Designing a nanobody against ribosomal protein uS15

The target is the bacterial small ribosomal subunit protein uS15: MEKARKEQLIREYATHEGDTGSPEVQVALLTERINHLNEHLKEHKKDHHSRRGLLMMVGKRRGLLNYLKEHDIERYRSLIKRLGLRK

The starting nanobody, numbered sequentially along its chain: QVQLQESGGGLVQAGGSLRLSCTTSGFISSTDVVSWFRQAPGEEREFVGAIILKYDLTDYADSVKGRFTISRDNAKNTFYLQMNSLKTEDTAVYYCAKQDDEYGGRRPENYDYWGQGTQVTVSS

A model of the two together, with the target as the first chain:
């Protein structure tokens, strides 16, 4: 992920001034990386290293979403809506 | 709500093969995760493998990797566990389970819906 894009996502999903590590920011960054890697794998279906990486990132994102859901349901609902993670 | 029903368990000799089925009722989203777990007497439920529908990924426990394969019949809302090269240590009750949304890992508490289980017995 490009540095400029990463900084844009951090700024967009920050929950307060200076926020670089909240669940919202981390989930947003993971979602971008997951989407890019998933598209990569459509063209490189035998790249097993990248498939393992995708599996790990999806698991980490779910863990952060579960944490947010358990501790602040309204932030969770807002985040999944903004990212389009539930239909 | 989704209901899950396992079938296909039975008695098989070591080195043999068996295919388990998990028939689902109700809606299965393209973002859902379906997994197999197993439990031997006196032990905790052990992760066997998962199919993550959104990303077309499978994840397997090291103890079964290369021997077991998870697949789906898209038309029939049925998931399969193909078990090859069976060992006596594979003897257990096998459960299918479903997790709403994205894959959250291999732990049983990550799964919202469970079947009743089907017994697999591998004789030496």

All structures and binding effects described here come from computation, not measurement.

What does replacing R with F at position 106, in the binder's CDR3, do? It is predicted to stabilize the complex, and this design becomes the reference for later trials to build on. R106 has no steady partner, whereas F106 lies against target R62, plausibly a better neighbor for a ring than for another positive charge. The pose also shifts, bringing binder L57 onto target V58, so the gain may not be purely local.

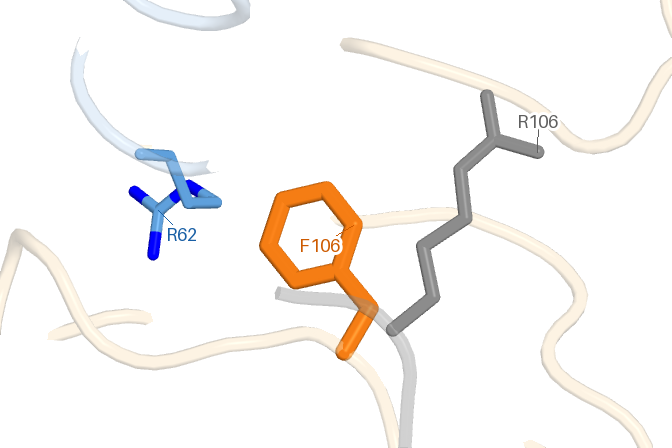
R to F at position 106 near target R62, with the old binder laid onto the new pose, the old side chain gray, the new orange and the target blue. In every panel, a dashed line is a polar contact in that particular model; a bond that most other predictions lack is treated as absent in the text.

How does S to W at position 29, in CDR1, fare? A large destabilization is predicted, and the reference stays. Binder S29 only grazes target R86, and with tryptophan the nanobody cannot be placed reliably. The bulky ring may not fit at this edge.

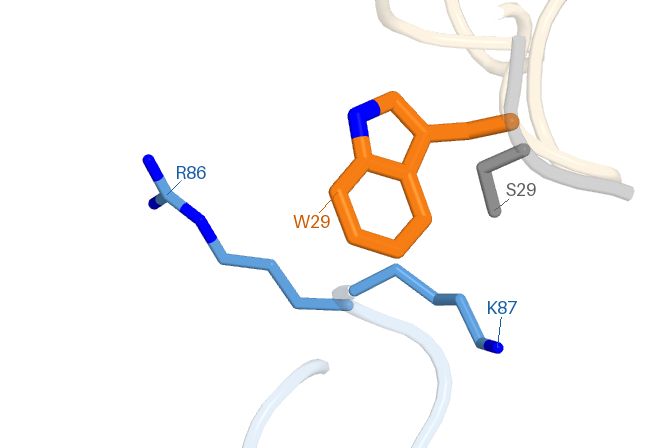
S to W at position 29, with target R86 and K87.

Does Y to F at position 103, in CDR3, matter? Predicted stability is about the same, so tyrosine stays. Both rings rest on target L65 and L85, and phenylalanine adds R61 and I80. This largely hydrophobic patch seems to have little need for the hydroxyl.

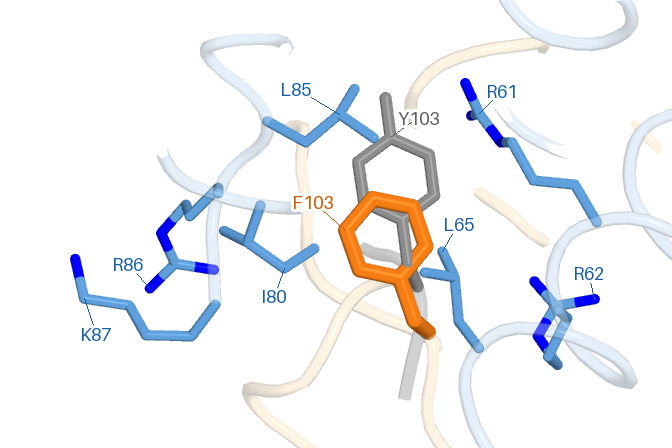
Y to F at position 103, with target R61, L65, I80 and L85.

What follows from F to P at position 106? The replacement is predicted to destabilize the complex and is dropped. Proline gives up the packing against target R62, and binder L57 and Y103 lose contact with target V58 and L85, respectively. Its short, rigid ring probably lacks the reach and may reshape the loop.

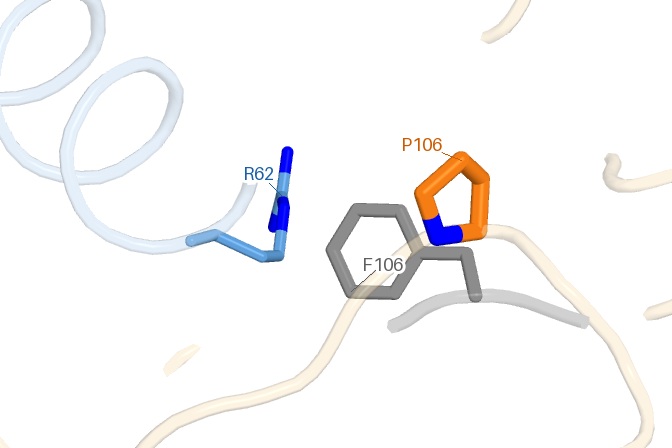
F to P at position 106, with target R62.

And D to S at position 59, in CDR2? The modelled complex is less stable, so aspartate stays. Binder D59 leans on target L55, while serine finds no lasting contact. The lost reach may matter, though a hydrogen bond from binder T31 to target R86 also disappears.

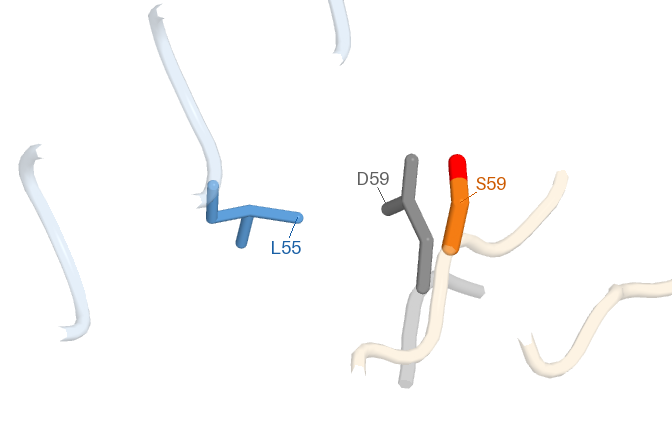
D to S at position 59, with target L55.

What happens with G to E at position 105, in CDR3? This is predicted to stabilize the complex greatly and becomes the reference. Glycine offers a backbone hydrogen bond to target N66, whereas glutamate lays a side chain against both R62 and N66. The added packing, perhaps helped by the arginine's positive charge, appears to outweigh the nearby negative charge of target E70 and a lost backbone hydrogen bond from binder E102 to target R62.

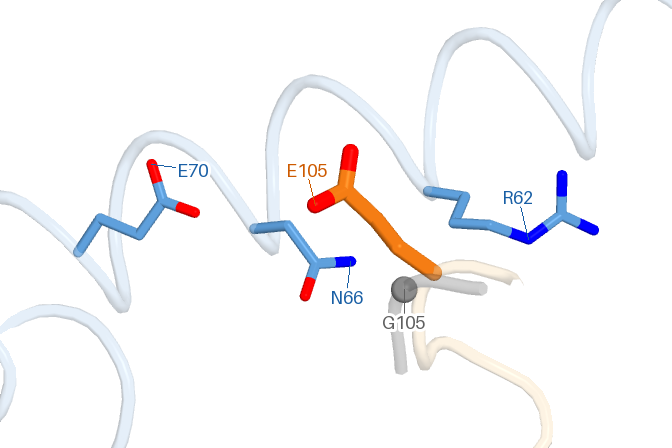
G to E at position 105, with target R62, N66 and E70.

What comes of combining K to M at position 54, D to F at position 59 and R to H at position 107? Together they are predicted to destabilize the complex severely, and none is kept. In the reference, binder K54 brushes target N38, D59 rests on target L55, and R107 in CDR3 forms a salt bridge with target E70. The variant has no dependable pose, and no single replacement can be blamed.

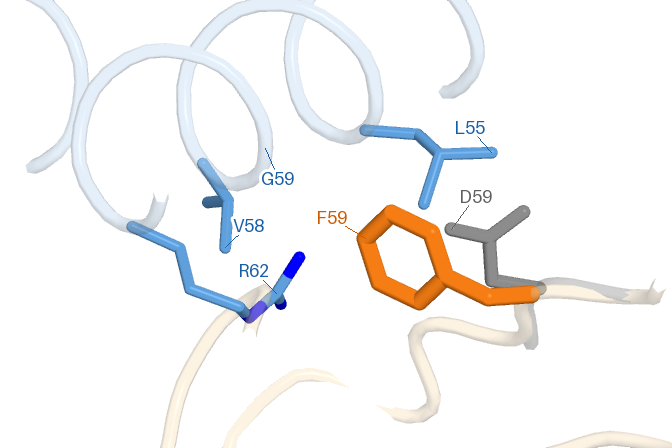
D to F at position 59, laid onto the earlier pose, with target L55, V58, G59 and R62.

How about L to V at position 57, in CDR2? The prediction is a large destabilization, so leucine stays. Binder L57 spans L54, L55 and V58 on a target helix, but valine reaches only L54. Being hydrophobic is apparently not enough without the length to cover this patch.

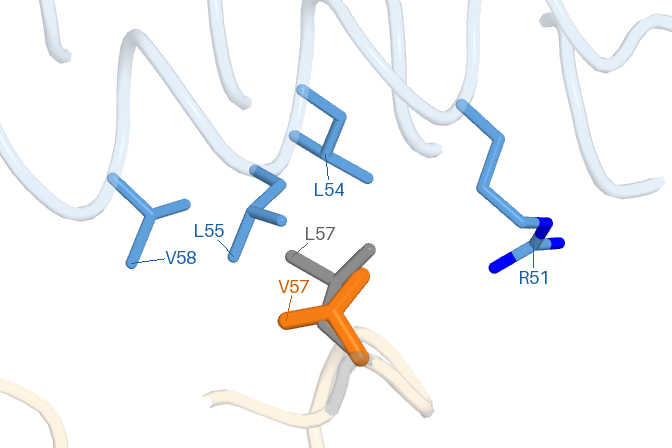
L to V at position 57, with target R51, L54, L55 and V58.

What does Y to H at position 55, in CDR2, change? It is predicted to destabilize the complex sharply and is discarded. Tyrosine sits against target I34, N38, L54 and V58 and hydrogen bonds to R61. Histidine keeps V58 and hydrogen bonds to N38, but loses the rest. The smaller, more polar ring probably underfills the site.

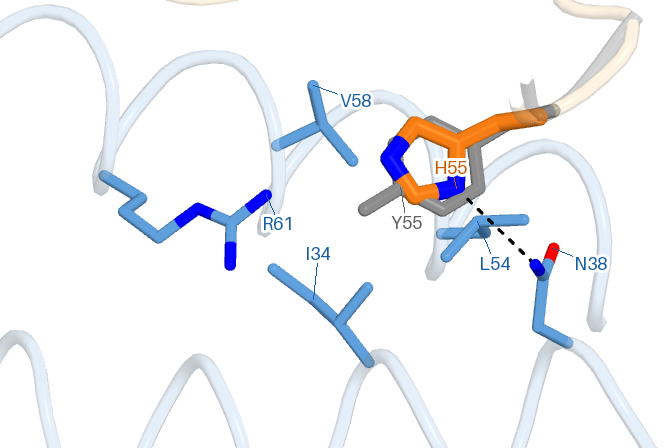
Y to H at position 55, with target I34, N38, L54, V58 and R61.

What about Y to W at position 55? Strong destabilization is predicted, and tyrosine remains. No trustworthy pose emerges to compare with tyrosine's contacts. Taken with histidine, this suggests that the site favors tyrosine's particular shape, and perhaps its hydroxyl, over aromatic rings in general.

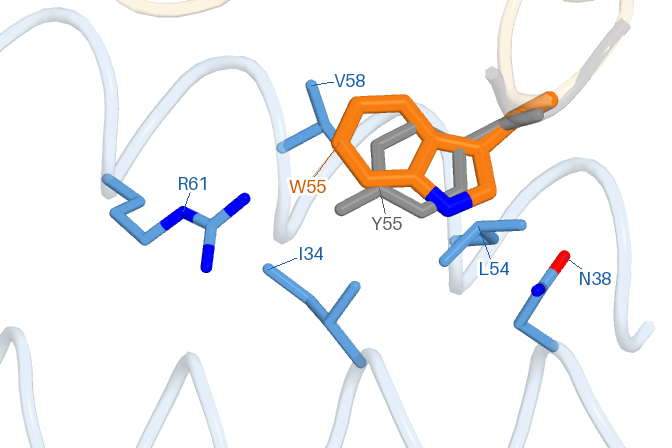
Y to W at position 55, with target I34, N38, L54, V58 and R61.

How does the complex respond to L to W at position 57? It is predicted to be far less stable, so leucine is retained. Tryptophan keeps target L55 and V58, adds G59 and R62, and hydrogen bonds to the L55 backbone, but leaves L54. Binder D59 and E105 also lose their packing against target L55 and N66, respectively. The large ring may gain its contacts at its neighbors' expense.

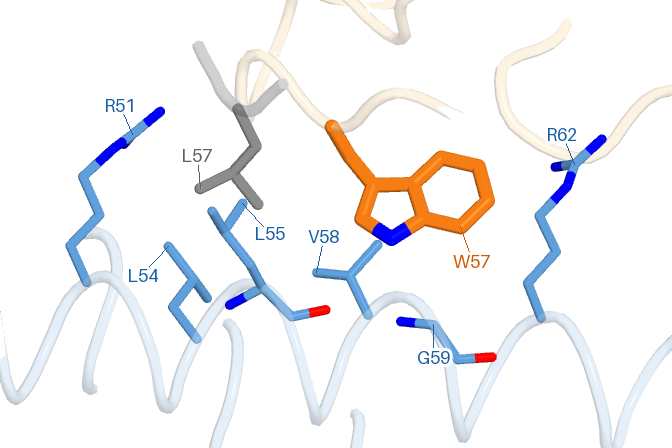
L to W at position 57, with target L54, L55, V58, G59 and R62.

Does I to A at position 52, in CDR2, make a difference? It is predicted to destabilize the complex greatly and is not kept. Isoleucine only skims target V58 and R62, yet alanine leaves the pose uncertain. Such light contacts do not explain the loss, though isoleucine may support the binding loops.

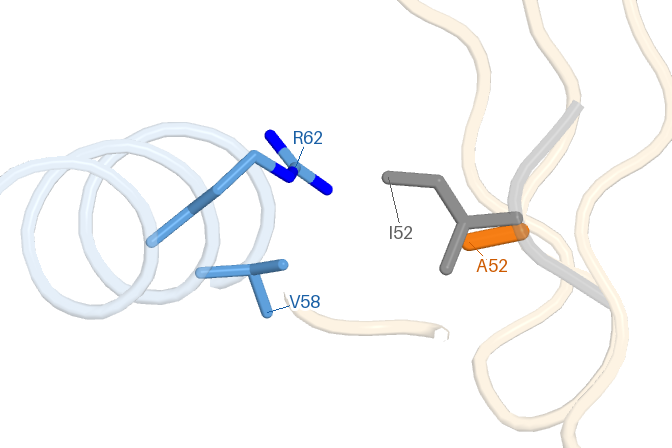
I to A at position 52, with target V58 and R62.

What if a trial joins I to V at position 52, D to S at position 101 and R to K at position 107? Predicted stability is essentially unchanged, and the reference stands. Valine still brushes target R62, and position 101 in CDR3 trades a faint contact with target Y76 for faint ones with R86 and K87. Lysine loses the salt bridge to target E70, which thus seems dispensable, although the changes could offset one another.

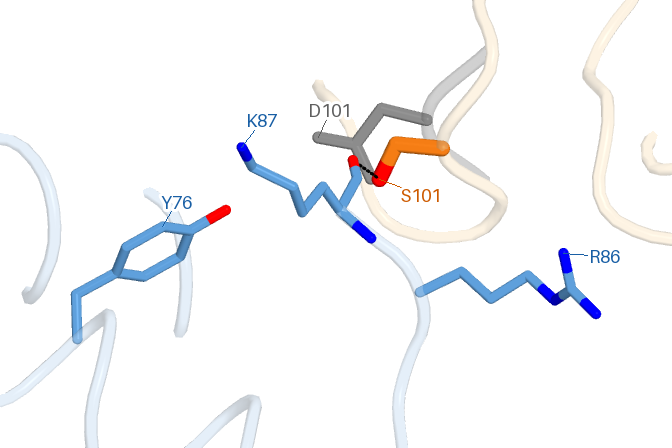
D to S at position 101, with target Y76, R86 and K87.

Where does K to D at position 54, in CDR2, lead? It leads to a large predicted destabilization, so lysine stays. Lysine just reaches target N38, and aspartate has no consistent partner. The contacts do not account for so large an effect.

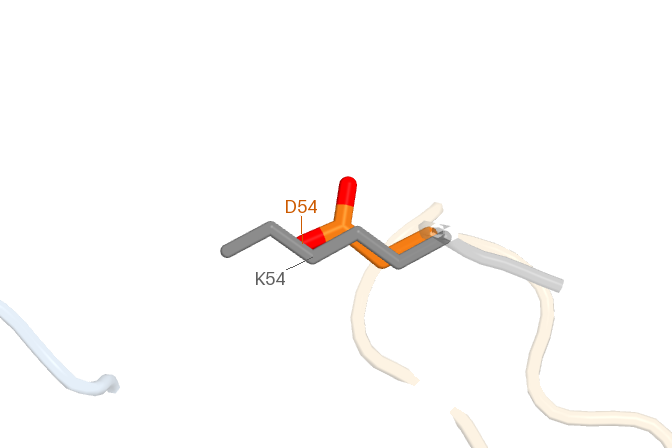
K to D at position 54, with no target residue close enough to draw.

And K to S at position 54? The computed stability hardly moves, and the reference is kept. Serine also lacks a lasting target contact, so neither lysine's touch on target N38 nor its positive charge seems necessary. The trouble with aspartate may therefore lie in its negative charge or its effect on the loop.

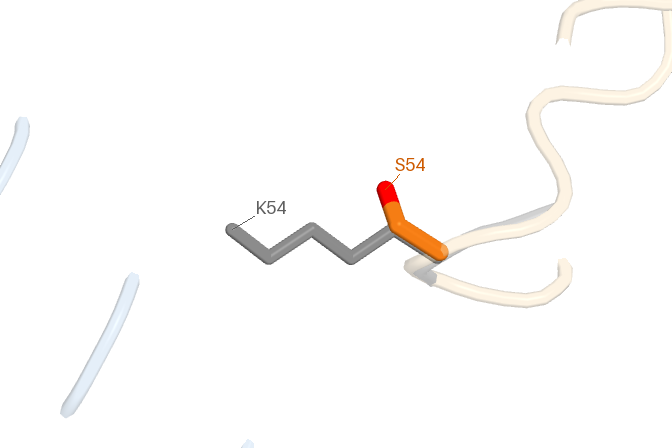
K to S at position 54, with no target residue close enough to draw.

What results from K to R at position 54, E to D at position 102 and E to D at position 109? The set is predicted to stabilize the complex and becomes the reference. Arginine lightly touches target L85 as well as N38. In CDR3, position 102 keeps a glancing contact with target R62 but loses one with R61, and position 109 has no steady contact either way. Binder E105 is no longer close to target E70, which may ease repulsion, but no replacement can be credited alone.

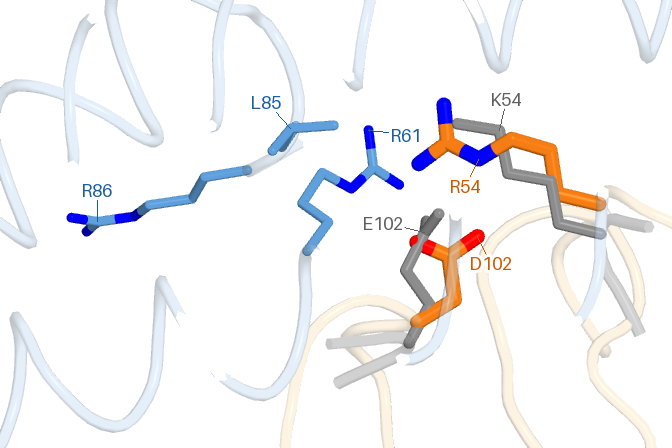
E to D at position 102 and K to R at position 54, with target R61, L85 and R86.

How do I to Y at position 52, R to K at position 54 and F to I at position 106 fare together? They are predicted to destabilize the complex heavily and are dropped. Tyrosine packs against target V58 and hydrogen bonds to R62, lysine stays peripheral, and isoleucine still meets target R62. However, binder G104 and E105 lose their contacts with that arginine, and binder L57 leaves target V58. Crowding by tyrosine is possible, but this trial cannot isolate it.

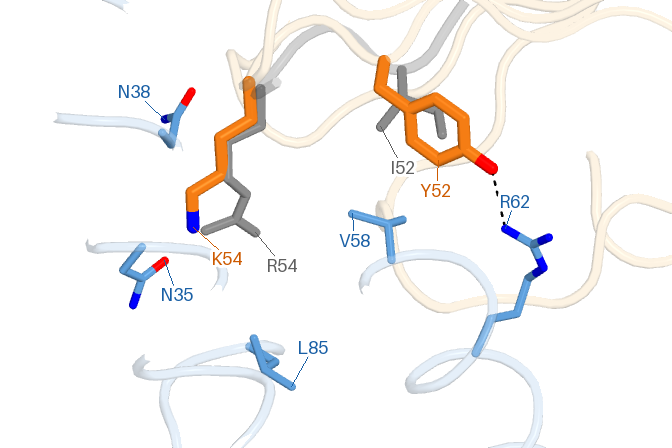
I to Y at position 52 and R to K at position 54, with target N35, N38, V58 and R62.

What is the effect of F to L at position 106? The complex is predicted to be about as stable as before, so phenylalanine stays. Both side chains lie against target R62, suggesting that hydrophobic bulk with enough reach matters more here than aromaticity.

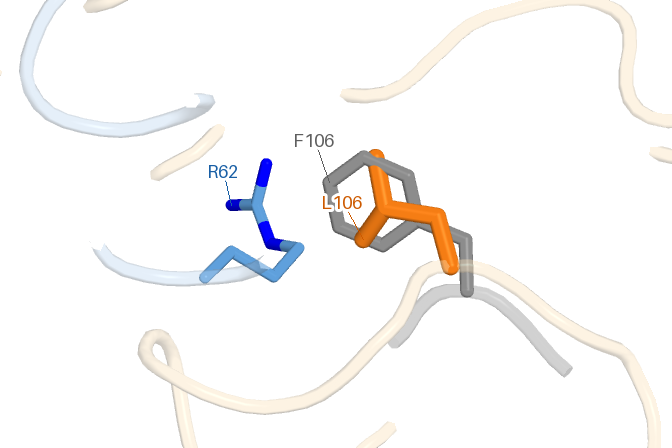
F to L at position 106, with target R62.

The best design carries R54, D102, E105, F106 and D109, and is predicted to form a far more stable complex than the starting nanobody: QVQLQESGGGLVQAGGSLRLSCTTSGFISSTDVVSWFRQAPGEEREFVGAIILRYDLTDYADSVKGRFTISRDNAKNTFYLQMNSLKTEDTAVYYCAKQDDDYGEFRPDNYDYWGQGTQVTVSS

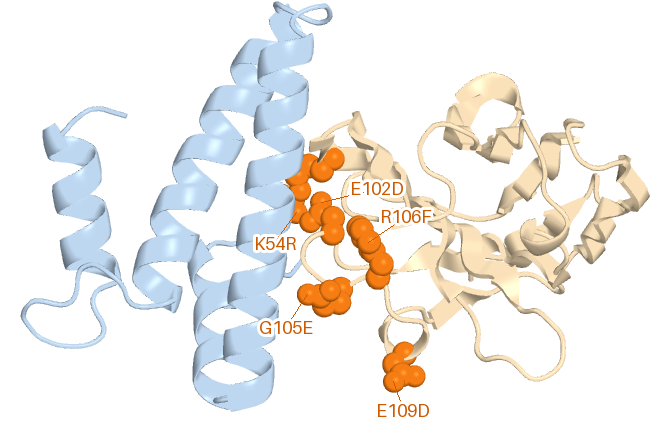
The whole final complex, with the target pale blue, the binder pale orange and side chains that differ from the start as orange spheres.

What does this target want from a binder? In CDR2, the predictions favor tyrosine at 55, fitted among target I34, N38, L54 and V58 and hydrogen bonded to R61. They favor leucine at 57 across target L54, L55 and V58, and aspartate over serine at 59, while the backbone of binder D56 holds target R51. In CDR3, they favor tyrosine or phenylalanine at 103 against target L65, I80 and L85, glutamate at 105 along target R62 and N66, and phenylalanine or leucine at 106 on that same arginine. The backbone of binder G104 adds a hydrogen bond to target R62, and binder R107 adds one to target N66.

The predictions disfavor shrinking or enlarging the side chains at binder positions 55 and 57, as well as tryptophan at 29, alanine at 52, aspartate at 54 and proline at 106. Even positions that scarcely meet the target can carry a large predicted cost when replaced.